# An antibody Fv against a D-Ala-D-Ala carboxypeptidase family metallohydrolase

The target is a D-Ala-D-Ala carboxypeptidase family metallohydrolase from Prevotellaceae. Its site combines two helical patches with loops rich in charged residues.

Target sequence: MMDLDLKERISQHFLVAEVVKTCSEDVDNTVINNARRLAETCLEPVRCRINRPLIVNSWYRSVKYNASVGGKRSSQHIRGEAVDIHLDADCWKIQLGELVPLFKHYADYDQLIVESSPTAHWLHVSHTERHENRHQYLRIKTH

Starting Fv: VH: DVQLQESGPSLVKPSQTLSLTCSVTGDVPPGGRFSWIRKFPGNRLEYMGYVSYVGYTGYNPSLKSRISITRDTSKNQYYLDLNSVTTEDTATYYCANRGLLYWGQGTLVTVSA VL: DIVLTQSPATLSVTPGNSVSLSCRASQSVGNSLHWYQQKSHESPRLLIKFASQSMSGIPSRFSGSGSGTDFTLSINSVETEDFGMYFCQQSGARPLTFGGGTKLEIK

Predicted complex (target, then binder):
């Protein structure tokens, strides 16, 4: 997408640059609009309450990029409907536990997934307008 | 607990606007969607639409030219306006929250001359 | 719109017997099918979400099954407090739609 303005805000605390942080291939206005909805309905309510940055690991993924990282073909990342986030590394585990109740209370999420690998922990948050948000909470370990 | 209470007129004349208020008390989980649902005589339920805490709406296409759902987050109130009503809009109106988990008691609105 | 067809429209049962209520969708809704109970002059009460997940506080005699287009609510050993209307509702497509209901009544 040659016409992206990376400094443009999709919401009060989030930029287009964060939506395309790991991938800008094939991004379109539908993806950006989905990311805006996700930021406004899920991220901003929590961000404003904790008054600390939510650090984006991954947001939009093209179909090709999603496949290359082992993502499912049905992944909401492909539509800009999901984001993986964390807090500062030195307090990450304690702060992650605090984020889950805040998202459960303040966000209109589709999925809220605590994900962990041997080296990292992050929170996957999604929102969709394609169907009713499930308000589904999961904990998943990966390798 | 979350409590939802519908209020408004019980009788509305044809061609007028039906206006209802949903008042929410208790510890409200604002992250959900606030919806209006109506039950017609004969037990048919119809999902009318929603407003989110941040102001996004989604309406049943059968009603979208006539319906408006709004909110005032400072008052913890959610509003239904249904324009140009007919006798076919006679129903019990419910507000509901969080994926239709919490429902108000319902309010019967009769549309009659 | 997805049409949900409930059958039977009325089901008469003697307390202690078991019953099954059917809900069929005009197209697949995956597992996004929910069951409500509504007693006379009350608001609907969510019993089962996502086809088979019982809500907290719902008696274990209620269970749900099915996926796609065919769903069943089962009530094992019906009690007098179970009489009333039962509705299915889908959330797999917009707009959200409800079935026409099954009235469960005493025989």
């Amino acid at each position: 997408m040659m016409d992206l303005d990376l400094k443009e805000r999709i919401s009060q605390h989030f930029l287009v640059a964060e939506v395309v942080k790991t991938c800008s291939e094939d991004v379109d206005n539908t993806v950006i609009n989905n990311a805006r909805r996700l930021a406004e309905t899920c991220l901003e309510p929590v961000r404003c309450r904790i008054n600390r940055p939510l650090i984006v690991n991954s947001w939009y993924r093209s179909v090709k990029y999603n496949a290359s990282v082992g993502g499912k073909r049905s992944s909401q990342h492909i539509r800009g409907e999901a984001v993986d986030i964390h807090l500062d590394a030195d307090c990450w585990k304690i702060q992650l536990g605090e984020l889950v109740p805040l998202f459960k209370h303040y966000a209109d999420y589709d999925q809220l997934i605590v994900e962990s690998s041997p080296t990292a922990h992050w929170l996957h948050v999604s929102h969709t307008e394609r169907h009713e948000n499930r308000h589904q909470y999961l904990r998943i370990k990966t390798h | 607990d979350v409590q939802l209470q519908e209020s408004g007129p019980s009788l509305v004349k044809p061609s007028q606007t039906l206006s209802l208020t949903c008042s929410v008390t208790g510890d409200v989980p604002p992250g959900g969607r606030f919806s209006w649902i109506r039950k017609f005589p004969g037990n048919r339920l119809e999902y009318m639409g929603y407003v989110s805490y941040v102001g996004y709406t989604g309406y049943n296409p059968s009603l979208k030219s006539r319906i408006s759902i709004t909110r005032d987050t400072s008052k913890n109130q959610y509003y239904l306006d249904l324009n140009s009503v007919t006798t076919e809009d006679t129903a019990t109106y419910y507000c509901a929250n969080r994926g239709l988990l919490y429902w108000g008691q319902g309010t019967l609105v009769t549309v009659s001359a | 719109d997805i049409v949900l067809t409930q059958s039977p429209a009325t089901l008469s049962v003697t307390p202690g017997n078991s019953v099954s209520l059917s809900c069929r969708a005009s197209q697949s809704v995956g597992n996004s099918l929910h069951w409500y109970q509504q007693k006379s002059h009350e608001s609907p009460r969510l019993l089962i979400k996502f086809a088979s997940q019982s809500m907290s506080g719902i008696p274990s005699r209620f269970s749900g099954s099915g996926s796609g287009t065919d769903f069943t609510l089962s009530i094992n050993s019906v009690e007098t407090e179970d009489f009333g209307m039962y509705f299915c509702q889908q959330s797999g497509a917009r707009p959200l739609t409800f079935g026409g209901g099954t009235k469960l009544e005493i025989k």

Binder residues carry H: for the heavy chain or L: for the light chain, and unprefixed residues belong to the target. Numbering is sequential along each chain. Every structure and outcome here comes from computational prediction of the interface, not from measurement. Each trial edits the best design so far, called the working design.

## The heavy chain at Glu129 and His105

How does H:p.Tyr50Phe compare with the working design? It probably matches it. In CDR-H2, H:Tyr50 hydrogen-bonds to Glu129, which phenylalanine, lacking the hydroxyl, only grazes. That bond seems dispensable, as does the packing of L:Ser91 against Glu132, which is also lost. Tyrosine stays.

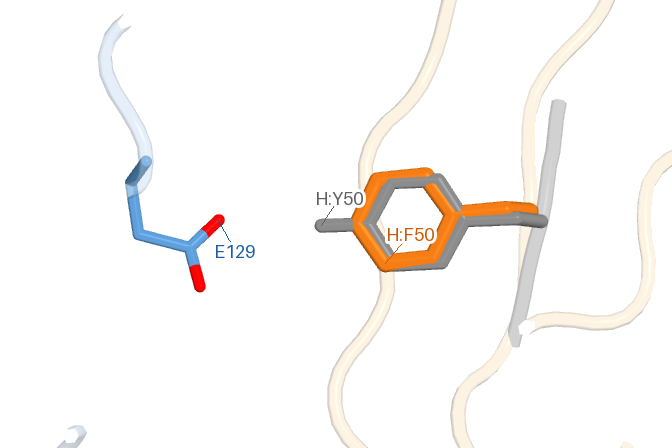
H:p.Tyr50Phe beside Glu129, with the old side chain gray, the new one orange and target residues blue. Only one of the repeated predictions is pictured each time, with dashes for its possible hydrogen bonds; the text counts only contacts that most of the models share.

Would H:p.Pro30Leu hurt the binder's grip? No, predicted binding holds steady. This CDR-H1 proline rests against His105 and Tyr106, whereas leucine makes a backbone hydrogen bond with His105. One contact may offset the other, and proline is retained.

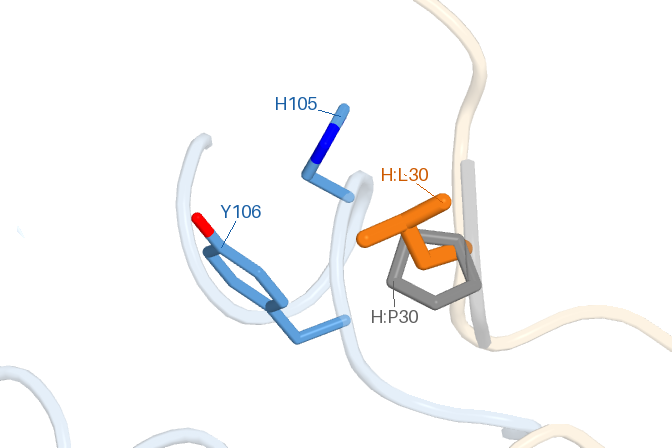
H:p.Pro30Leu with His105 and Tyr106.

## CDR-L3 and CDR-H1 along the target's loops

Is the L:p.Gly92Tyr variant a better, worse or equivalent binder? It is predicted to be worse and is dropped. In CDR-L3, the glycine only brushes His131, and tyrosine only brushes Arg130 and His131. These faint contacts do not explain the decline.

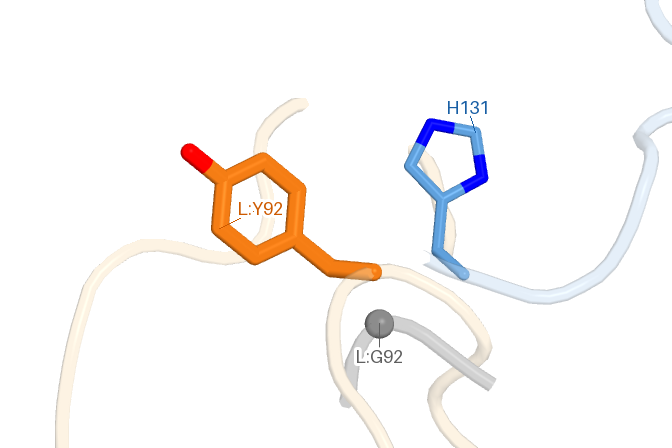
L:p.Gly92Tyr near His131.

How does H:p.Gly31Val fare against the working design? It probably underperforms by a wide margin and is discarded. The backbone of H:Gly31 hydrogen-bonds to those of His105 and Asp108, but with valine the complex cannot be modelled reliably. Such a close approach may leave no room for a branched side chain.

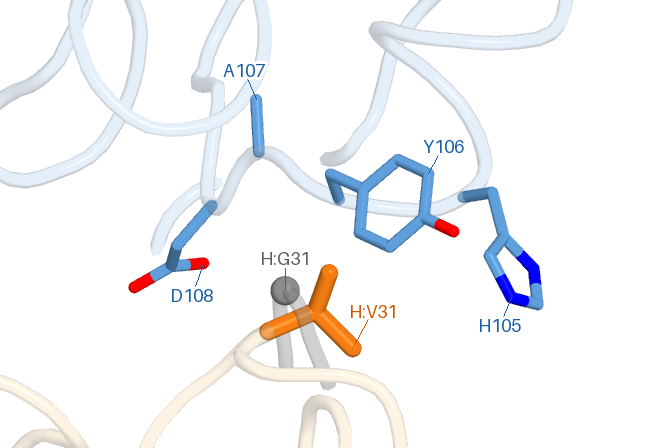
H:p.Gly31Val with His105, Tyr106, Ala107 and Asp108.

Would L:p.Gly92Ala loosen the binder's hold? No, binding is expected to stay about the same. Glycine skims His131, and alanine skims both it and Arg130. Given the tyrosine result, a small side chain appears easier to accommodate than a large one. Glycine remains.

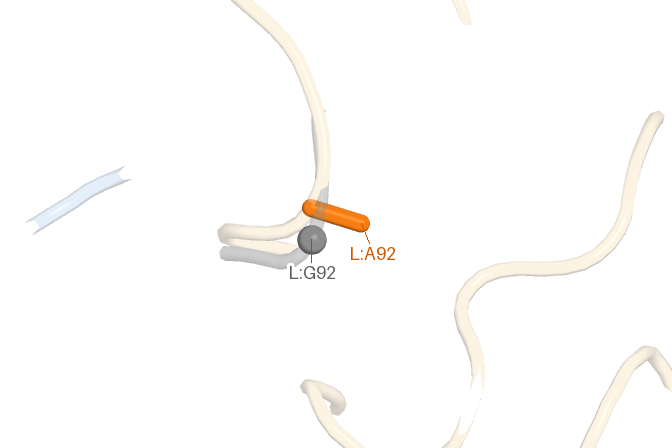
L:p.Gly92Ala, with no target residue near enough to be drawn.

Does H:p.Gly31Ile make a better, worse or equivalent binder? A worse one, by prediction, so it is set aside. Glycine's backbone bonds give way to glancing contacts with Lys104, His105 and Ala107. H:Pro30 stops packing against His105, and H:Arg33 loses its packing and salt bridge with Asp108, though it gains a hydrogen bond to the Thr128 backbone. As with valine, branching probably disrupts the loop's fit.

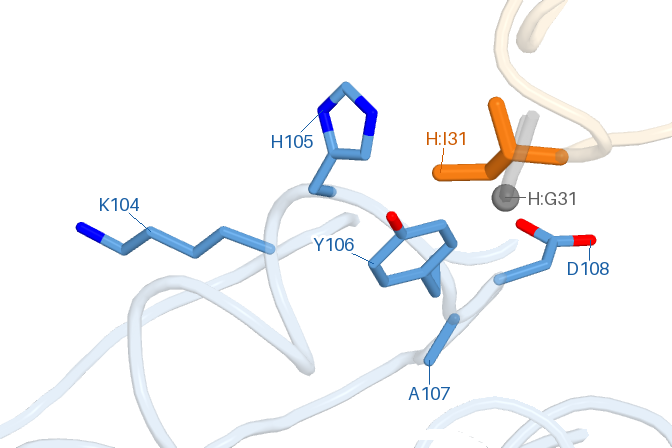
H:p.Gly31Ile with the target stretch from Lys104 to Asp108.

How does H:p.Arg33Ser measure up to the working design? It probably falls far short and is not kept. This CDR-H1 arginine lies against Asp108 and forms salt bridges with Asp108, Glu129 and Glu132. The serine variant has no dependable pose, plausibly because a short, neutral side chain cannot complement this acidic cluster.

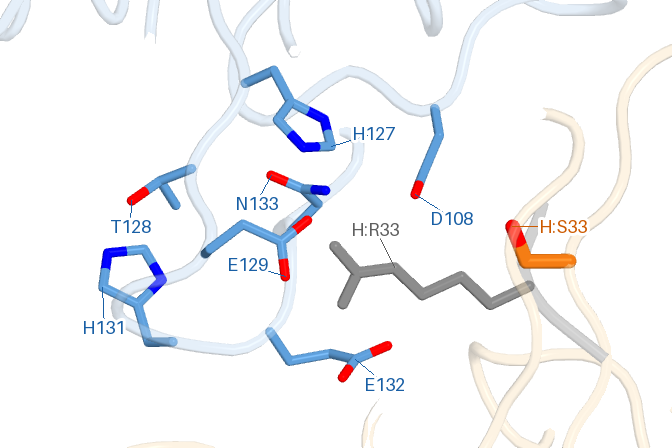
H:p.Arg33Ser laid onto the earlier design's pose, with target residues including Asp108, Glu129 and Glu132.

## The heavy chain at Lys104 and His105

Would H:p.Arg98His hurt the grip? No, it is predicted to improve it, and the edit joins the working design. In CDR-H3, the arginine hydrogen-bonds to the Lys104 backbone, while histidine makes no persistent target contact. The contacts leave this gain unexplained.

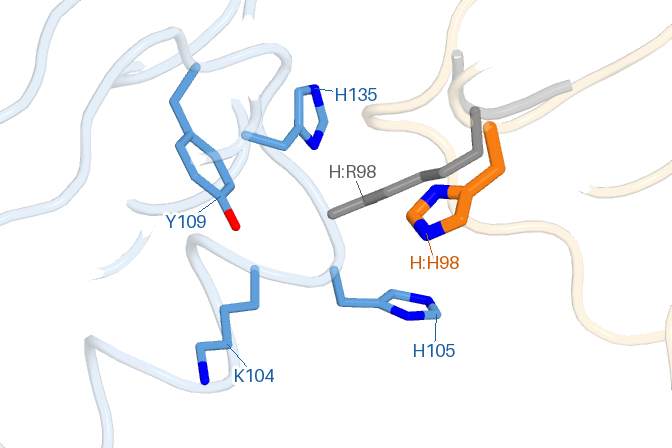
H:p.Arg98His with Lys104, His105, Tyr109 and His135.

Is binding better, worse or equivalent with H:p.Pro30Gly? It is computed to be worse, so proline stays. Packing against His105 and Tyr106 gives way to faint contact with His105, Asp108 and His135, and H:Tyr56 no longer packs against Glu40. New contacts from H:Asp27 to His105 and from H:His98 to Glu132 apparently do not compensate. Glycine offers no side chain and may make the loop too flexible.

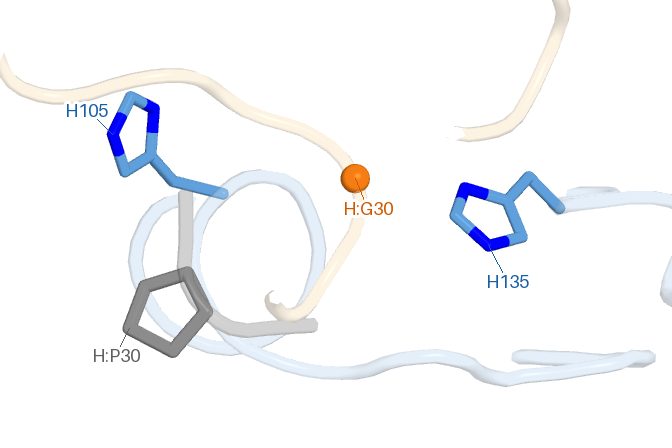
H:p.Pro30Gly with His105 and His135, the old binder laid onto the new pose.

## The acidic cluster and the helical patches

How does L:p.Arg94Thr compare with the working design? It probably performs about equally and is not adopted. The CDR-L3 arginine engages Glu129 through packing, a salt bridge and a hydrogen bond to its backbone. Threonine keeps no stable contact, which suggests that those interactions bring little net benefit.

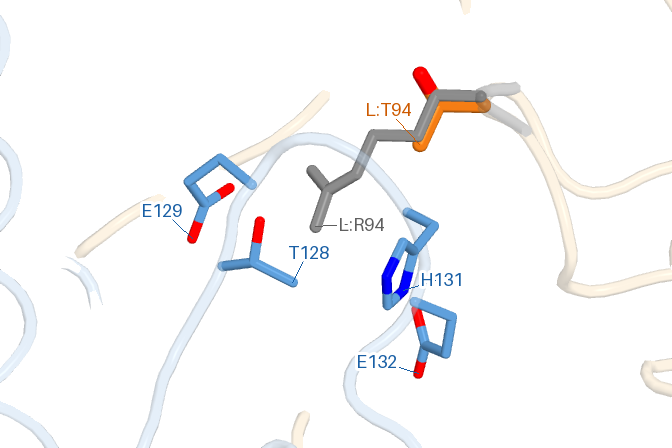
L:p.Arg94Thr with Thr128, Glu129, His131 and Glu132.

Would H:p.Pro30Val weaken binding? No, modelled binding holds level, and proline remains. Valine preserves the packing against Tyr106 and trades that against His105 for a backbone hydrogen bond. Together with leucine and glycine, this suggests that the position benefits from a nonpolar side chain but accepts several shapes.

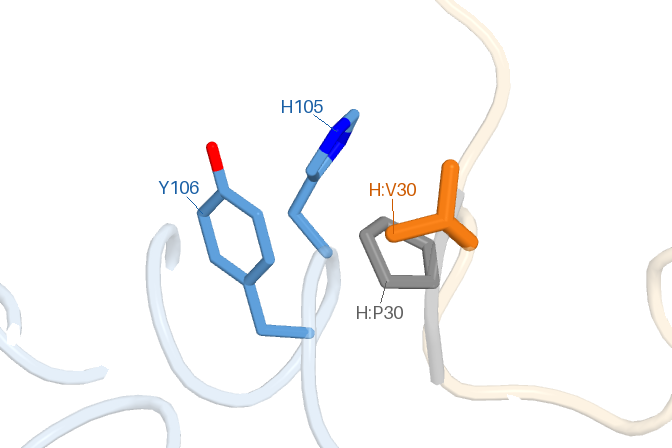
H:p.Pro30Val with His105 and Tyr106.

Is the H:p.Arg33Tyr variant better, worse or equivalent? It is predicted to be far worse and is rejected. Arginine bridges to Asp108, Glu129 and Glu132, whereas tyrosine yields no trustworthy placement of the binder. Neither small serine nor bulky tyrosine can substitute, so positive charge with long reach is probably what matters.

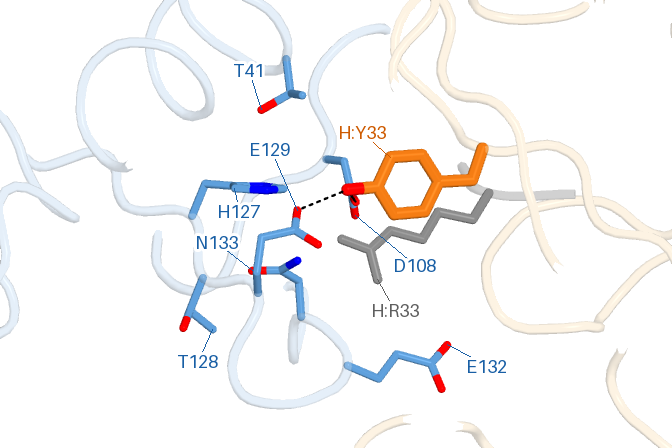
H:p.Arg33Tyr among target residues including Asp108, His127, Glu129 and Glu132.

How does H:p.Tyr56Asp fare against the working design? It probably does much worse, so tyrosine stays. This CDR-H2 ring lies against the helical residues Arg37, Glu40 and Thr41 and hydrogen-bonds to Glu40. With aspartate, the pose is uncertain. Losing the broad ring and bringing negative charge near Glu40 are both plausible causes.

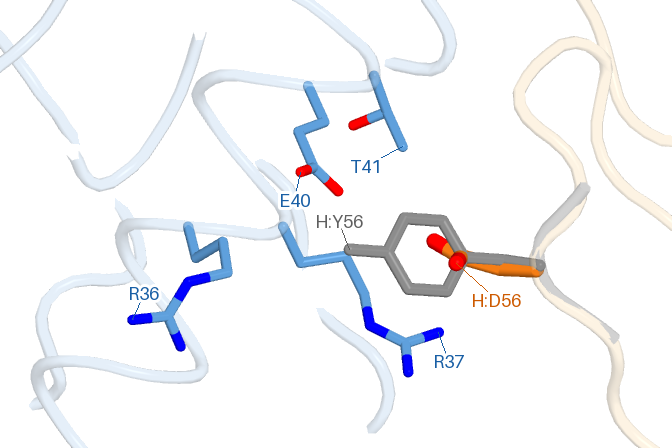
H:p.Tyr56Asp laid onto the earlier design's pose, with Arg36, Arg37, Glu40 and Thr41.

## The light chain from Glu129 to Arg134

Would L:p.Arg94Leu hurt the binder's hold? No, it is expected to strengthen it, and the edit is carried forward. Leucine gives up arginine's interactions with Glu129 and settles against Arg130 and His131. Since threonine removes the same charge without benefit, nonpolar packing is the likelier source of the gain.

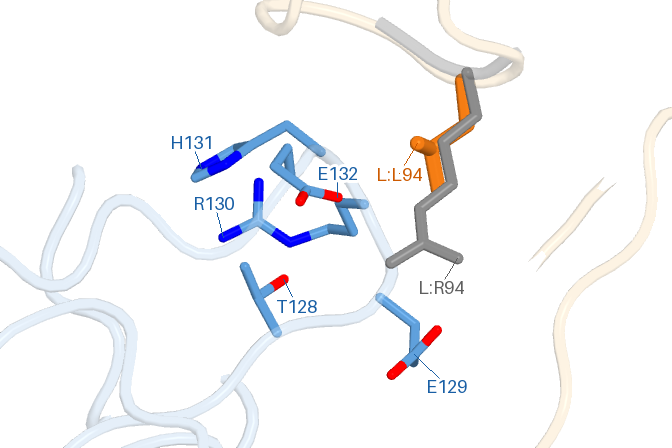
L:p.Arg94Leu with the target loop from Thr128 to Glu132.

Does L:p.Ser91Gly give a better, worse or equivalent binder? The prediction is a better one, which becomes the working design. This CDR-L3 position loses its packing against Glu132 but keeps their backbone hydrogen bond. Glu132 gains hydrogen bonds from L:Ser32 and L:His34 in CDR-L1, plus packing from L:Phe50. Removing the serine side chain may give the glutamate room to reach these partners.

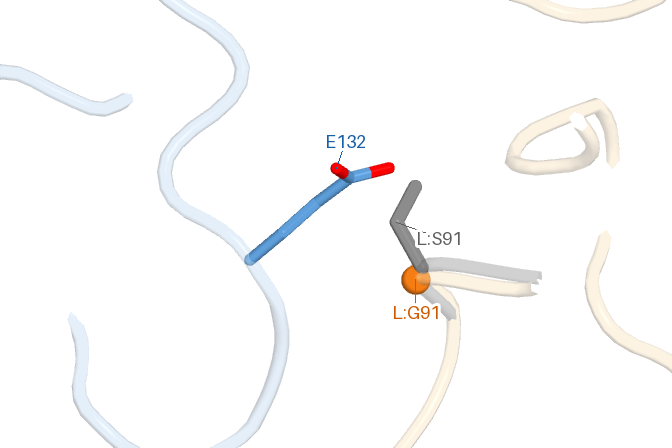
L:p.Ser91Gly beside Glu132.

How does L:p.Gly92Arg compare with the working design? It probably underperforms and is dropped. Both residues only graze Arg130 and His131, but Glu132 loses L:Ser32 and L:Phe50, and H:Arg33 stops packing against Asp108. These losses may outweigh new contacts from H:Arg33 to Thr128 and from H:His98 to Asn133. As with tyrosine, bulk seems unwelcome here.

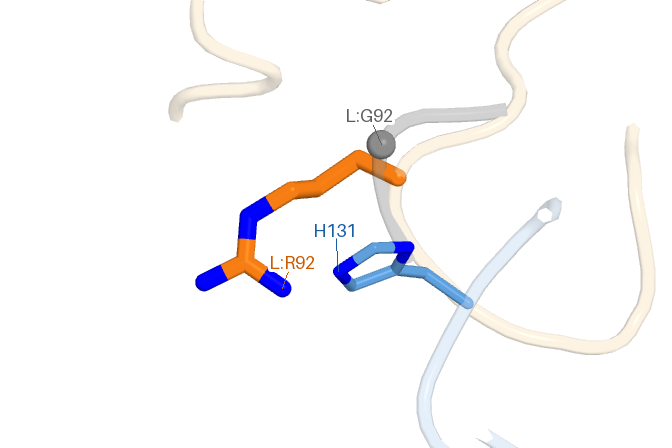
L:p.Gly92Arg near His131.

Would L:p.Phe50Tyr weaken the grip? No, predicted binding is about the same, and phenylalanine stays. Either CDR-L2 ring sits against Glu132 and Arg134. The added hydroxyl hydrogen-bonds to Glu132 while L:Ser32 ceases to, so the edit may simply exchange one donor for another.

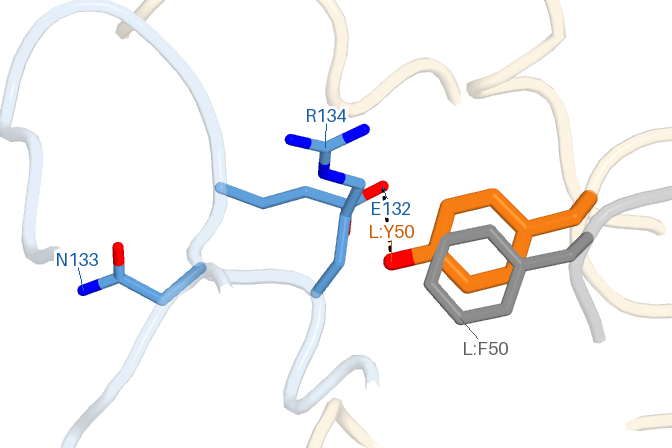
L:p.Phe50Tyr with Glu132, Asn133 and Arg134.

## The whole interface

The best design overall carries H:p.Arg98His, L:p.Arg94Leu and L:p.Ser91Gly. It is predicted to be far better than the start, and its interface is modelled with confidence.

Final Fv: VH: DVQLQESGPSLVKPSQTLSLTCSVTGDVPPGGRFSWIRKFPGNRLEYMGYVSYVGYTGYNPSLKSRISITRDTSKNQYYLDLNSVTTEDTATYYCANHGLLYWGQGTLVTVSA VL: DIVLTQSPATLSVTPGNSVSLSCRASQSVGNSLHWYQQKSHESPRLLIKFASQSMSGIPSRFSGSGSGTDFTLSINSVETEDFGMYFCQQGGALPLTFGGGTKLEIK

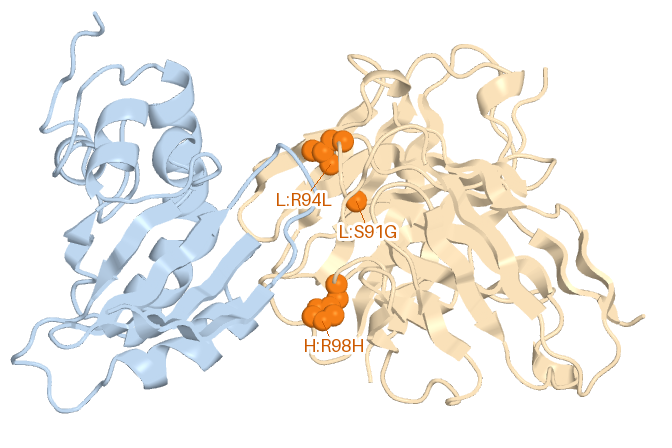
The final complex, with the target pale blue, the binder pale orange and side chains that differ from the start as orange spheres.

On the heavy chain, the predictions favor arginine at H:33 facing Asp108 and Glu129, tyrosine at H:56 against the helix around Glu40, and glycine at H:31 for a close backbone approach to His105. H:30 suits proline, valine or leucine. Histidine is preferred to arginine at H:98, for unclear reasons.

On the light chain, they favor nonpolar leucine at L:94 beside His131, glycine at L:91 with Glu132 held by nearby donors, and a small residue at L:92. Phenylalanine and tyrosine serve about equally at both H:50 and L:50.

The changes they advise against are a neutral replacement at H:33, aspartate at H:56, a branched side chain at H:31, glycine at H:30 and bulk at L:92.